# Reading the interface of a minibinder for the ribonuclease P protein

The target was the ribonuclease P protein component of *Streptococcus pneumoniae*: MKKNFRVKREKDFKAIFKEGTSFANRKFVVYQLENQKNHFRVGLSVSKKLGNAVTRNQIKRRIRHIIQNAKGSLVEDVDFVVIARKGVETLGYAEMEKNLLHVLKLSKIYREGNGSEKETKVD

The starting design was an 89-residue minibinder: QKYIVSLLDVDFKIVDENGEILELLLTLSVIEEGEPVEVFALIYREGDGLGARFSYANGEEIDMSDNAKDIADIVESVKDEPPDEFEEV

Structure prediction before any mutation:
Amino acid sequence: MKKNFRVKREKDFKAIFKEGTSFANRKFVVYQLENQKNHFRVGLSVSKKLGNAVTRNQIKRRIRHIIQNAKGSLVEDVDFVVIARKGVETLGYAEMEKNLLHVLKLSKIYREGNGSEKETKVD
Amino acid sequence: QKYIVSLLDVDFKIVDENGEILELLLTLSVIEEGEPVEVFALIYREGDGLGARFSYANGEEIDMSDNAKDIADIVESVKDEPPDEFEEV
């Protein structure tokens, strides 16, 4: 993830939580707030109860990778925070991707129909 | 009429250097007009106190002001929950 696509400051997190809109499915919560930039910014929360540092870092890396792969389909005028819910630690990559993109679609961040359907996915 | 049945999860808890809550996200089971629904309670630092926002999974906010005492009791009940780290991506 490029440096400019990251939510960097505590006050930006506070604004997203205080003023933003939330969406959830069984594995993720997303809070989002419009920004005045020409690119999205992403924050991440993976609770210590989801596993040890190795497990949590794997979850974080997978989430970053999923977002990077989807970036052409994400709206660009939003700051958002991805919060991993209990149970995410049991998922493989493909199932994690499915759940994350699903909540991003609910939140209107991910535009699956904005381009071609991904032909390699059968989900 | 809404009432809180149970705390389903503490989704995250972020604290400051003194252990005071900065952000706390809870998943609650709430009965609303006889139907169980999940409600996400976000508790956040606001000046010298705490603010709260409540929403359904679809992002629609709900008013839980009549349940403020129950919310305060739940927040107290999770005071020993281990805090999480502030995460930047």
């Amino acid at each position: 993830m490029k440096k400019n696509f990251r939510v960097k400051r505590e006050k930006d997190f506070k604004a997203i939580f205080k003023e933003g809109t939330s969406f959830a499915n069984r594995k993720f919560v997303v809070y989002q707030l419009e920004n005045q930039k020409n690119h999205f910014r992403v924050g991440l929360s993976v609770s210590k109860k989801l596993g040890n540092a190795v497990t949590r870092n794997q979850i974080k890396r997978r989430i970053r990778h999923i977002i990077q792969n989807a970036k052409g389909s994400l709206v660009e005028d939003v700051d958002f925070v991805v919060i991993a819910r209990k149970g995410v630690e049991t998922l493989g990559y493909a199932e994690m991707e499915k759940n994350l993109l699903h909540v991003l679609k609910l939140s209107k961040i991910y535009r699956e129909g904005n381009g071609s359907e991904k032909e390699t996915k059968v989900d | 009429q809404k009432y809180i049945v149970s705390l389903l999860d503490v989704d995250f808890k972020i604290v400051d250097e003194n252990g005071e809550i900065l952000e706390l996200l809870l998943t609650l089971s709430v009965i609303e007009e006889g139907e169980p629904v999940e409600v996400f309670a976000l508790i956040y630092r606001e000046g010298d106190g705490l603010g709260a926002r409540f929403s359904y999974a679809n992002g629609e906010e709900i008013d839980m002001s009549d349940n403020a005492k129950d919310i305060a009791d739940i927040v107290e009940s999770v005071k020993d929950e281990p805090p999480d780290e502030f995460e930047e991506v």

The binder's strands lay across a hydrophobic target surface formed by Phe17, Ala24, Val29, Tyr31 and Ile83, with salt bridges to target Lys18, Lys49 and Arg85. Its C-terminal tail ran past target Ser47, Phe13, Leu44 and Arg64.

Nothing was measured in a laboratory: both the structures and the outcomes were computed. Each trial compared one binder substitution with the reference, meaning the best variant up to that point.

## 1. Asp84 to Gln

With Gln in place of Asp84, binding was predicted to weaken. The aspartate had rested against target Ser47, hydrogen bonding to it and to the Lys48 backbone. The glutamine could not be placed reliably, so the loss of a close polar fit was only a possible explanation.

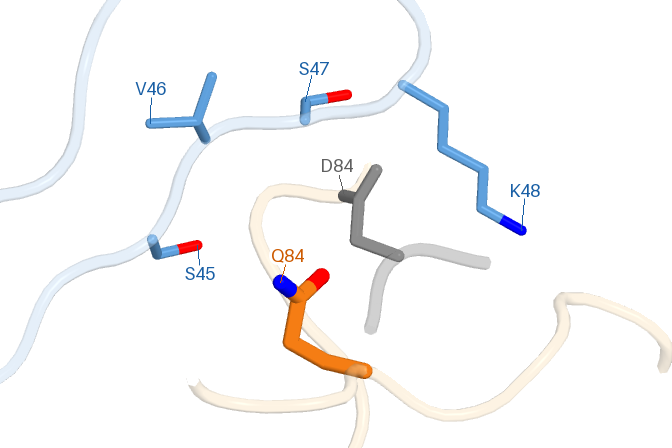
Binder Asp84 to Gln beside target Ser47 and Lys48, with the old side chain gray, the new one orange and target residues blue. In every panel, a dashed line is a polar contact in that particular model; the text follows the consensus of the predictions, so the two can differ.

## 2. Val89 to Ile

Computed against the reference, Val89 to Ile was strongly positive for binding. Isoleucine kept valine's contacts with target Leu44 and Arg64, and added both packing and a backbone-to-backbone hydrogen bond with target Val42. That bond suggested a better-seated tail, which need not have depended on side-chain size. This variant became the reference.

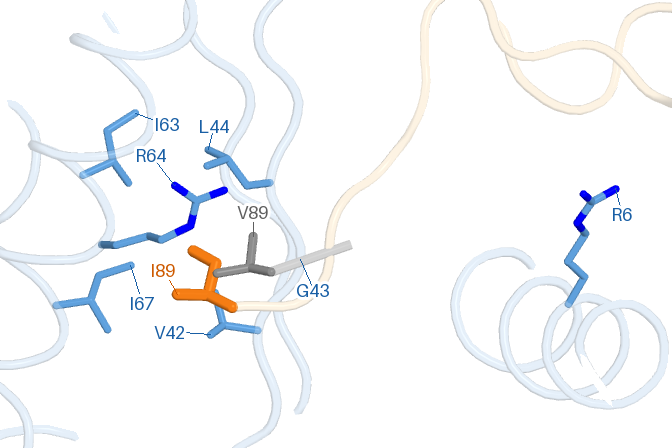
Binder Val89 to Ile among target Val42, Leu44 and Arg64.

## 3. Thr27 to Tyr

When Thr27 was changed to Tyr, the modelled hold on the target weakened sharply. Threonine, on the second strand, had only grazed target Arg85. A large ring may not have fitted there, but the modelled arrangement was too uncertain to show the cause.

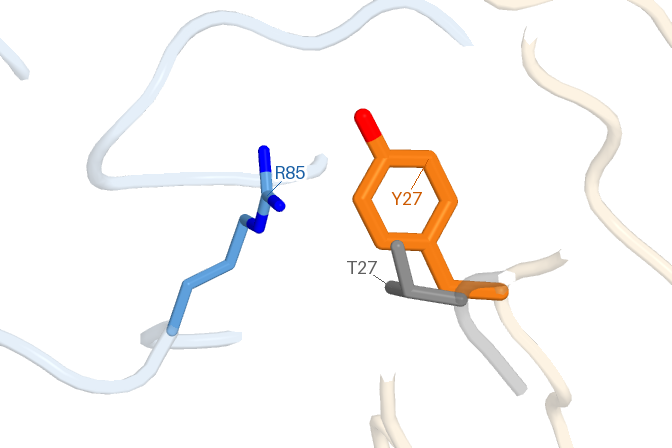
Binder Thr27 to Tyr near target Arg85.

## 4. Phe86 to Ile

In this binder, Phe86 to Ile boosted predicted binding. Both side chains reached from the tail to target Phe13, Phe17 and Val81, while a contact with target Ser45 gave way to one with Gly43. The branched aliphatic shape may have suited this hydrophobic patch better than a flat ring. The substitution was carried forward.

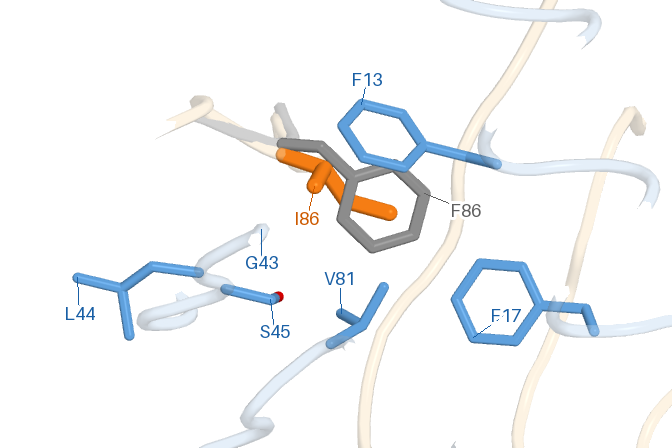
Binder Phe86 to Ile among target Phe13, Phe17, Gly43 and Val81.

## 5. Gly59 to Ala

Gly59 to Ala appeared highly detrimental to predicted binding. This loop position kept its backbone hydrogen bond with target Ser22 and gained contact with Phe23, while binder Glu87 lost its packing against target Lys60. Glycine allows backbone angles that alanine disfavors, so loop strain was plausible, although the contacts alone did not explain so large a drop.

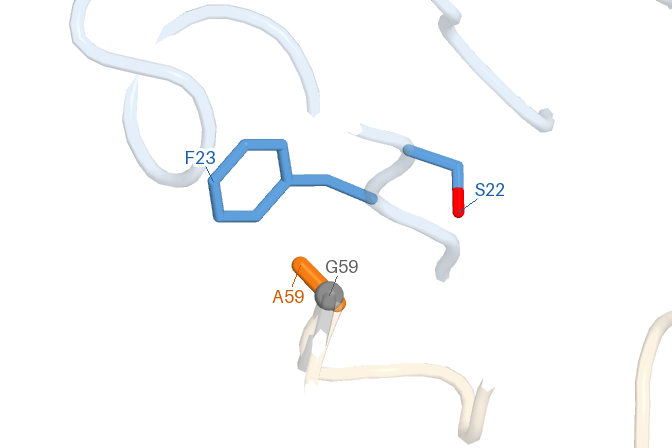
Binder Gly59 to Ala beside target Ser22 and Phe23.

## 6. Glu23 to Ile

According to the prediction, Glu23 to Ile made the binder better at holding the target. On the second strand, glutamate had met only target Phe17, whereas isoleucine also reached Phe13 and Lys14. A nonpolar side chain probably suited the aromatic rings better than a charged one. Elsewhere, binder Arg45 gained a backbone hydrogen bond to target Lys14, and binder Leu25 lost contact with target Val29. Ile23 joined the reference.

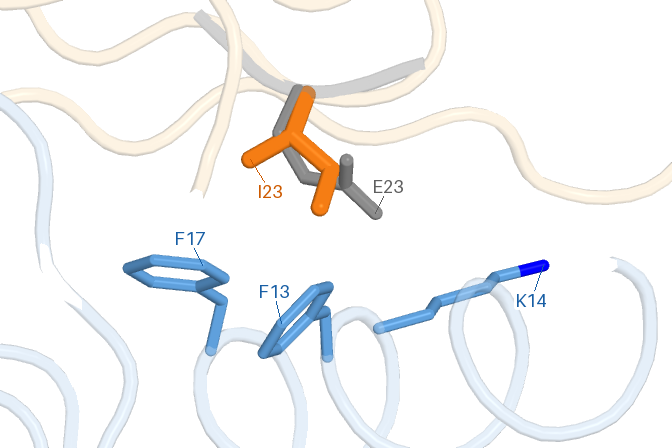
Binder Glu23 to Ile beside target Phe13, Lys14 and Phe17.

## 7. Glu88 to Thr

With Thr in place of Glu88, predicted binding stayed about the same. This tail position still lay against target Arg9 and now hydrogen bonded to it. Binder Leu25 and Glu85 also picked up target Val29 and Arg6, respectively. The added contacts brought no clear advantage, and Glu88 stayed.

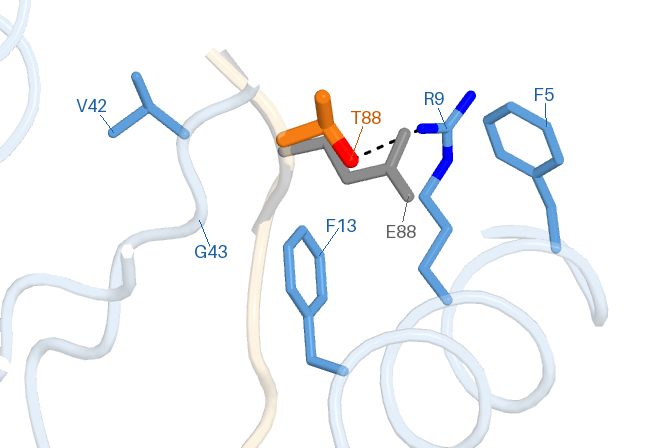
Binder Glu88 to Thr near target Arg9 and Phe13.

## 8. Ile89 to Gln

For Ile89 to Gln, the computed effect on binding was negative. Glutamine retained the backbone bond with target Val42 and the contacts with Val42 and Arg64, but lost Leu44. Binder Asp84 also lost its hydrogen bond to target Ser47. A polar amide was probably a poor partner for the target's leucine.

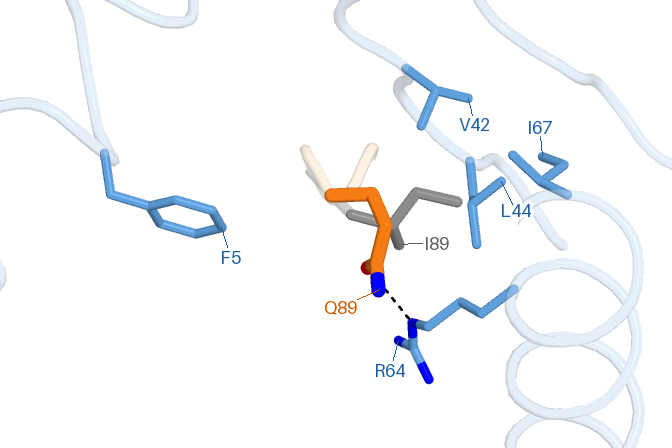
Binder Ile89 to Gln among target Val42, Leu44 and Arg64.

## 9. Arg53 to Met

When Arg53 was changed to Met, the interaction was predicted to weaken greatly. From the fourth strand, arginine had lain along target Lys18 and hydrogen bonded to the backbone of Phe17, Lys18 and Gly20, at the end of a target helix. Methionine merely brushed that lysine, and its lack of side-chain donors likely explained the loss. Binder Ala57 also stopped packing against target Ala24.

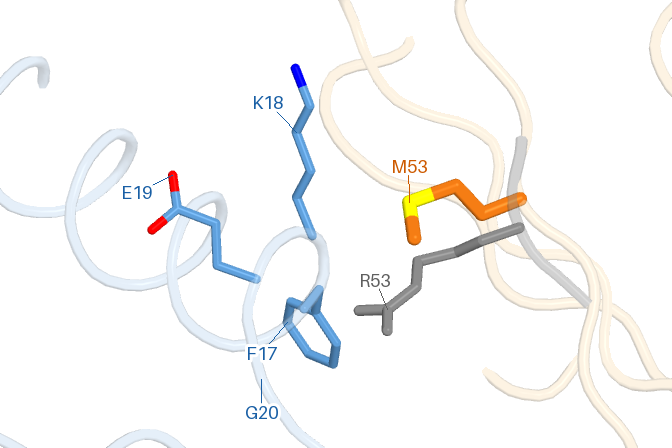
Binder Arg53 to Met beside target Phe17, Lys18 and Gly20.

## 10. Phe12 to Leu

Phe12 to Leu raised this binder's predicted affinity. Both side chains, on the first strand, touched target Phe17 and Ile83. The gains lay elsewhere: binder Asp11 formed a salt bridge with target Arg85, binder Leu25 regained target Val29, and binder Glu85 made a backbone hydrogen bond to target Ser45. The smaller residue may have let the surfaces settle together. Leu12 was kept.

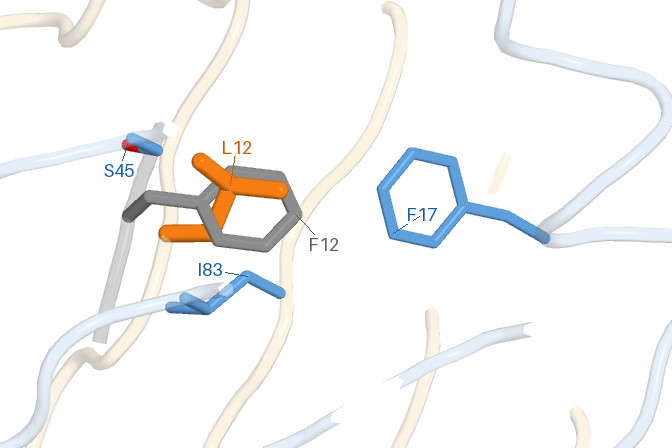
Binder Phe12 to Leu near target Phe17, Ser45 and Ile83.

## 11. Glu87 to Gln

Glu87 to Gln appeared inconsequential for computed binding. The tail's backbone bond with target Leu44 and its packing against Lys60 persisted, while salt bridges to target Lys60 and Arg64 gave way to a hydrogen bond with Arg64. The charge therefore seemed dispensable. The reference was unchanged.

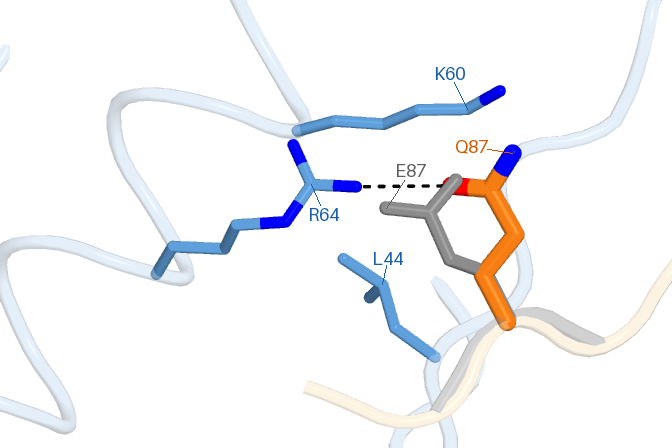
Binder Glu87 to Gln among target Leu44, Lys60 and Arg64.

## 12. Ile86 to Glu

In the prediction, Ile86 to Glu left the binder far worse at holding the target. Glutamate kept target Phe13 but lost Phe17, Gly43 and Val81. Binder Val10, Asp11 and Ile23 also lost interactions with target Lys49, Arg85 and Lys14, respectively. Burying a charge among hydrophobic groups is costly, which probably unsettled the wider interface.

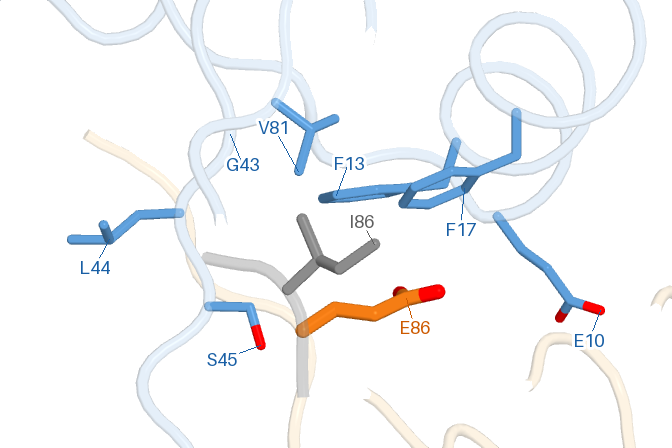
Binder Ile86 to Glu among target Phe13, Phe17, Gly43 and Val81.

## 13. Asp9 to Trp

With Trp replacing Asp9, binding was expected to remain much as before. This first-strand position traded a salt bridge with target Lys49 for packing against target Lys49 and Lys86. Rings can lie along the hydrocarbon part of lysine, so one interaction may have offset the other. Asp9 was retained.

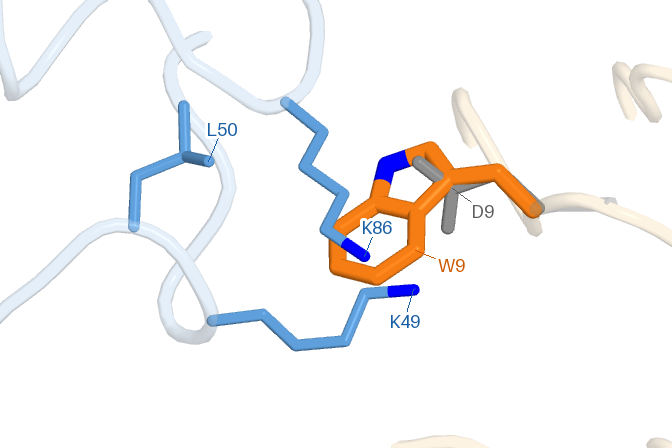
Binder Asp9 to Trp beside target Lys49 and Lys86.

## 14. Asp84 to Leu

Computed against the reference, Asp84 to Leu was negative for binding. Leucine still touched target Ser47 but lacked the hydrogen bond. Binder Asp11, Leu12 and Ile23 lost interactions with target Arg85, Ile83 and Lys14, respectively, although binder Glu88 gained a salt bridge with target Arg9. Together with the glutamine trial here, this suggested a preference for a short, acidic hydrogen-bond acceptor.

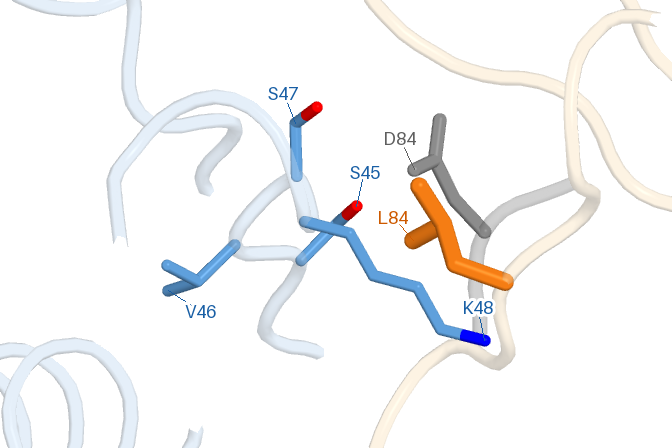
Binder Asp84 to Leu beside target Ser47 and Lys48.

## 15. Ile89 to Ala

When Ile89 was changed to Ala, modelled binding persisted essentially unchanged. Alanine kept the backbone bond with target Val42 and still touched Val42 and Leu44. It lost target Arg64, to which binder Glu88 gained a backbone hydrogen bond. Bulk thus seemed secondary: alanine and isoleucine had both the backbone bond and the leucine contact, whereas valine and glutamine each lacked one. Ile89 stayed.

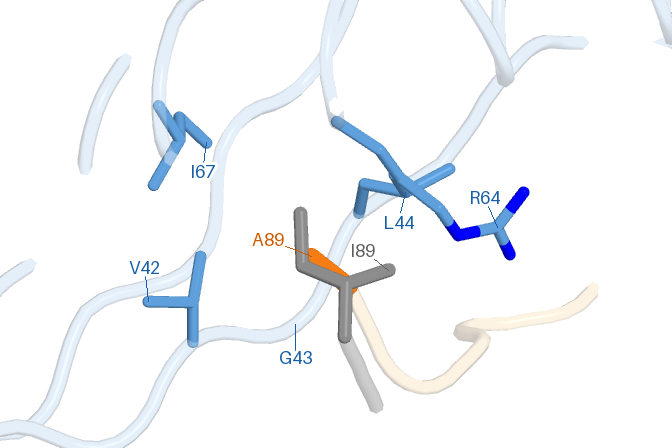
Binder Ile89 to Ala among target Val42, Leu44 and Arg64.

## 16. Ser29 to Asn

Ser29 to Asn did not appreciably alter predicted binding. Neither residue at this second-strand position made a consistent contact with the target, which probably explained the tolerance. The reference kept Ser29.

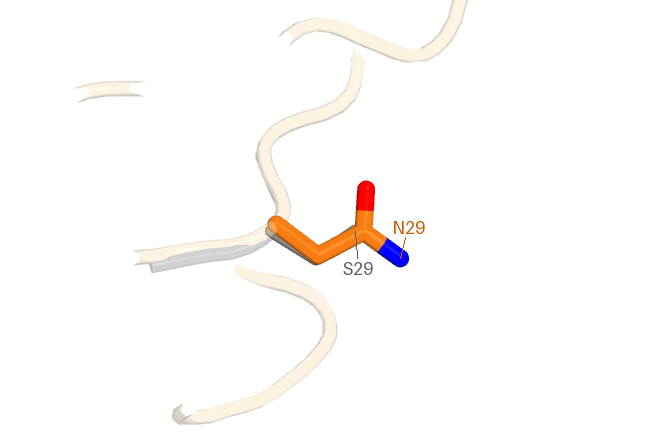
Binder Ser29 to Asn, with no target residue close enough to be drawn.

## The resulting design and its lessons

The best design combined Phe12 to Leu, Glu23 to Ile, Phe86 to Ile and Val89 to Ile. Its interface was modelled confidently, and its predicted binding ranked far above that of the start.

Its sequence was: QKYIVSLLDVDLKIVDENGEILILLLTLSVIEEGEPVEVFALIYREGDGLGARFSYANGEEIDMSDNAKDIADIVESVKDEPPDEIEEI

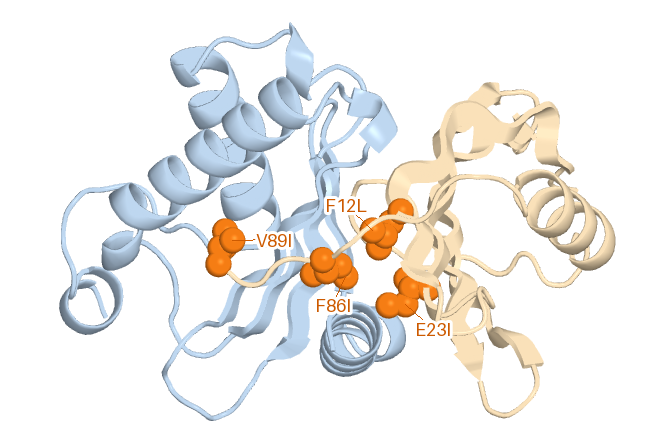
The final complex, with the target pale blue, the binder pale orange and side chains that differ from the start as orange spheres.

The predictions favored aliphatic side chains at binder positions 12, 23 and 86, gathered around target Phe17. At binder position 89 they favored a nonpolar residue that touched target Leu44 while pairing with the backbone of target Val42. Two polar binder residues were worth preserving: Arg53, donating hydrogen bonds at the end of a target helix, and Asp84, accepting one from target Ser47. Binder Leu25, Phe40 and Leu42 supplied further hydrophobic contact but were not varied.

Binder positions 9, 29, 87 and 88 tolerated the one alternative tried at each. The predictions argued against giving the binder an acidic residue at 86, a polar amide at 89, tyrosine at 27, methionine at 53, or glutamine or leucine at 84, and against adding even a methyl group to its Gly59.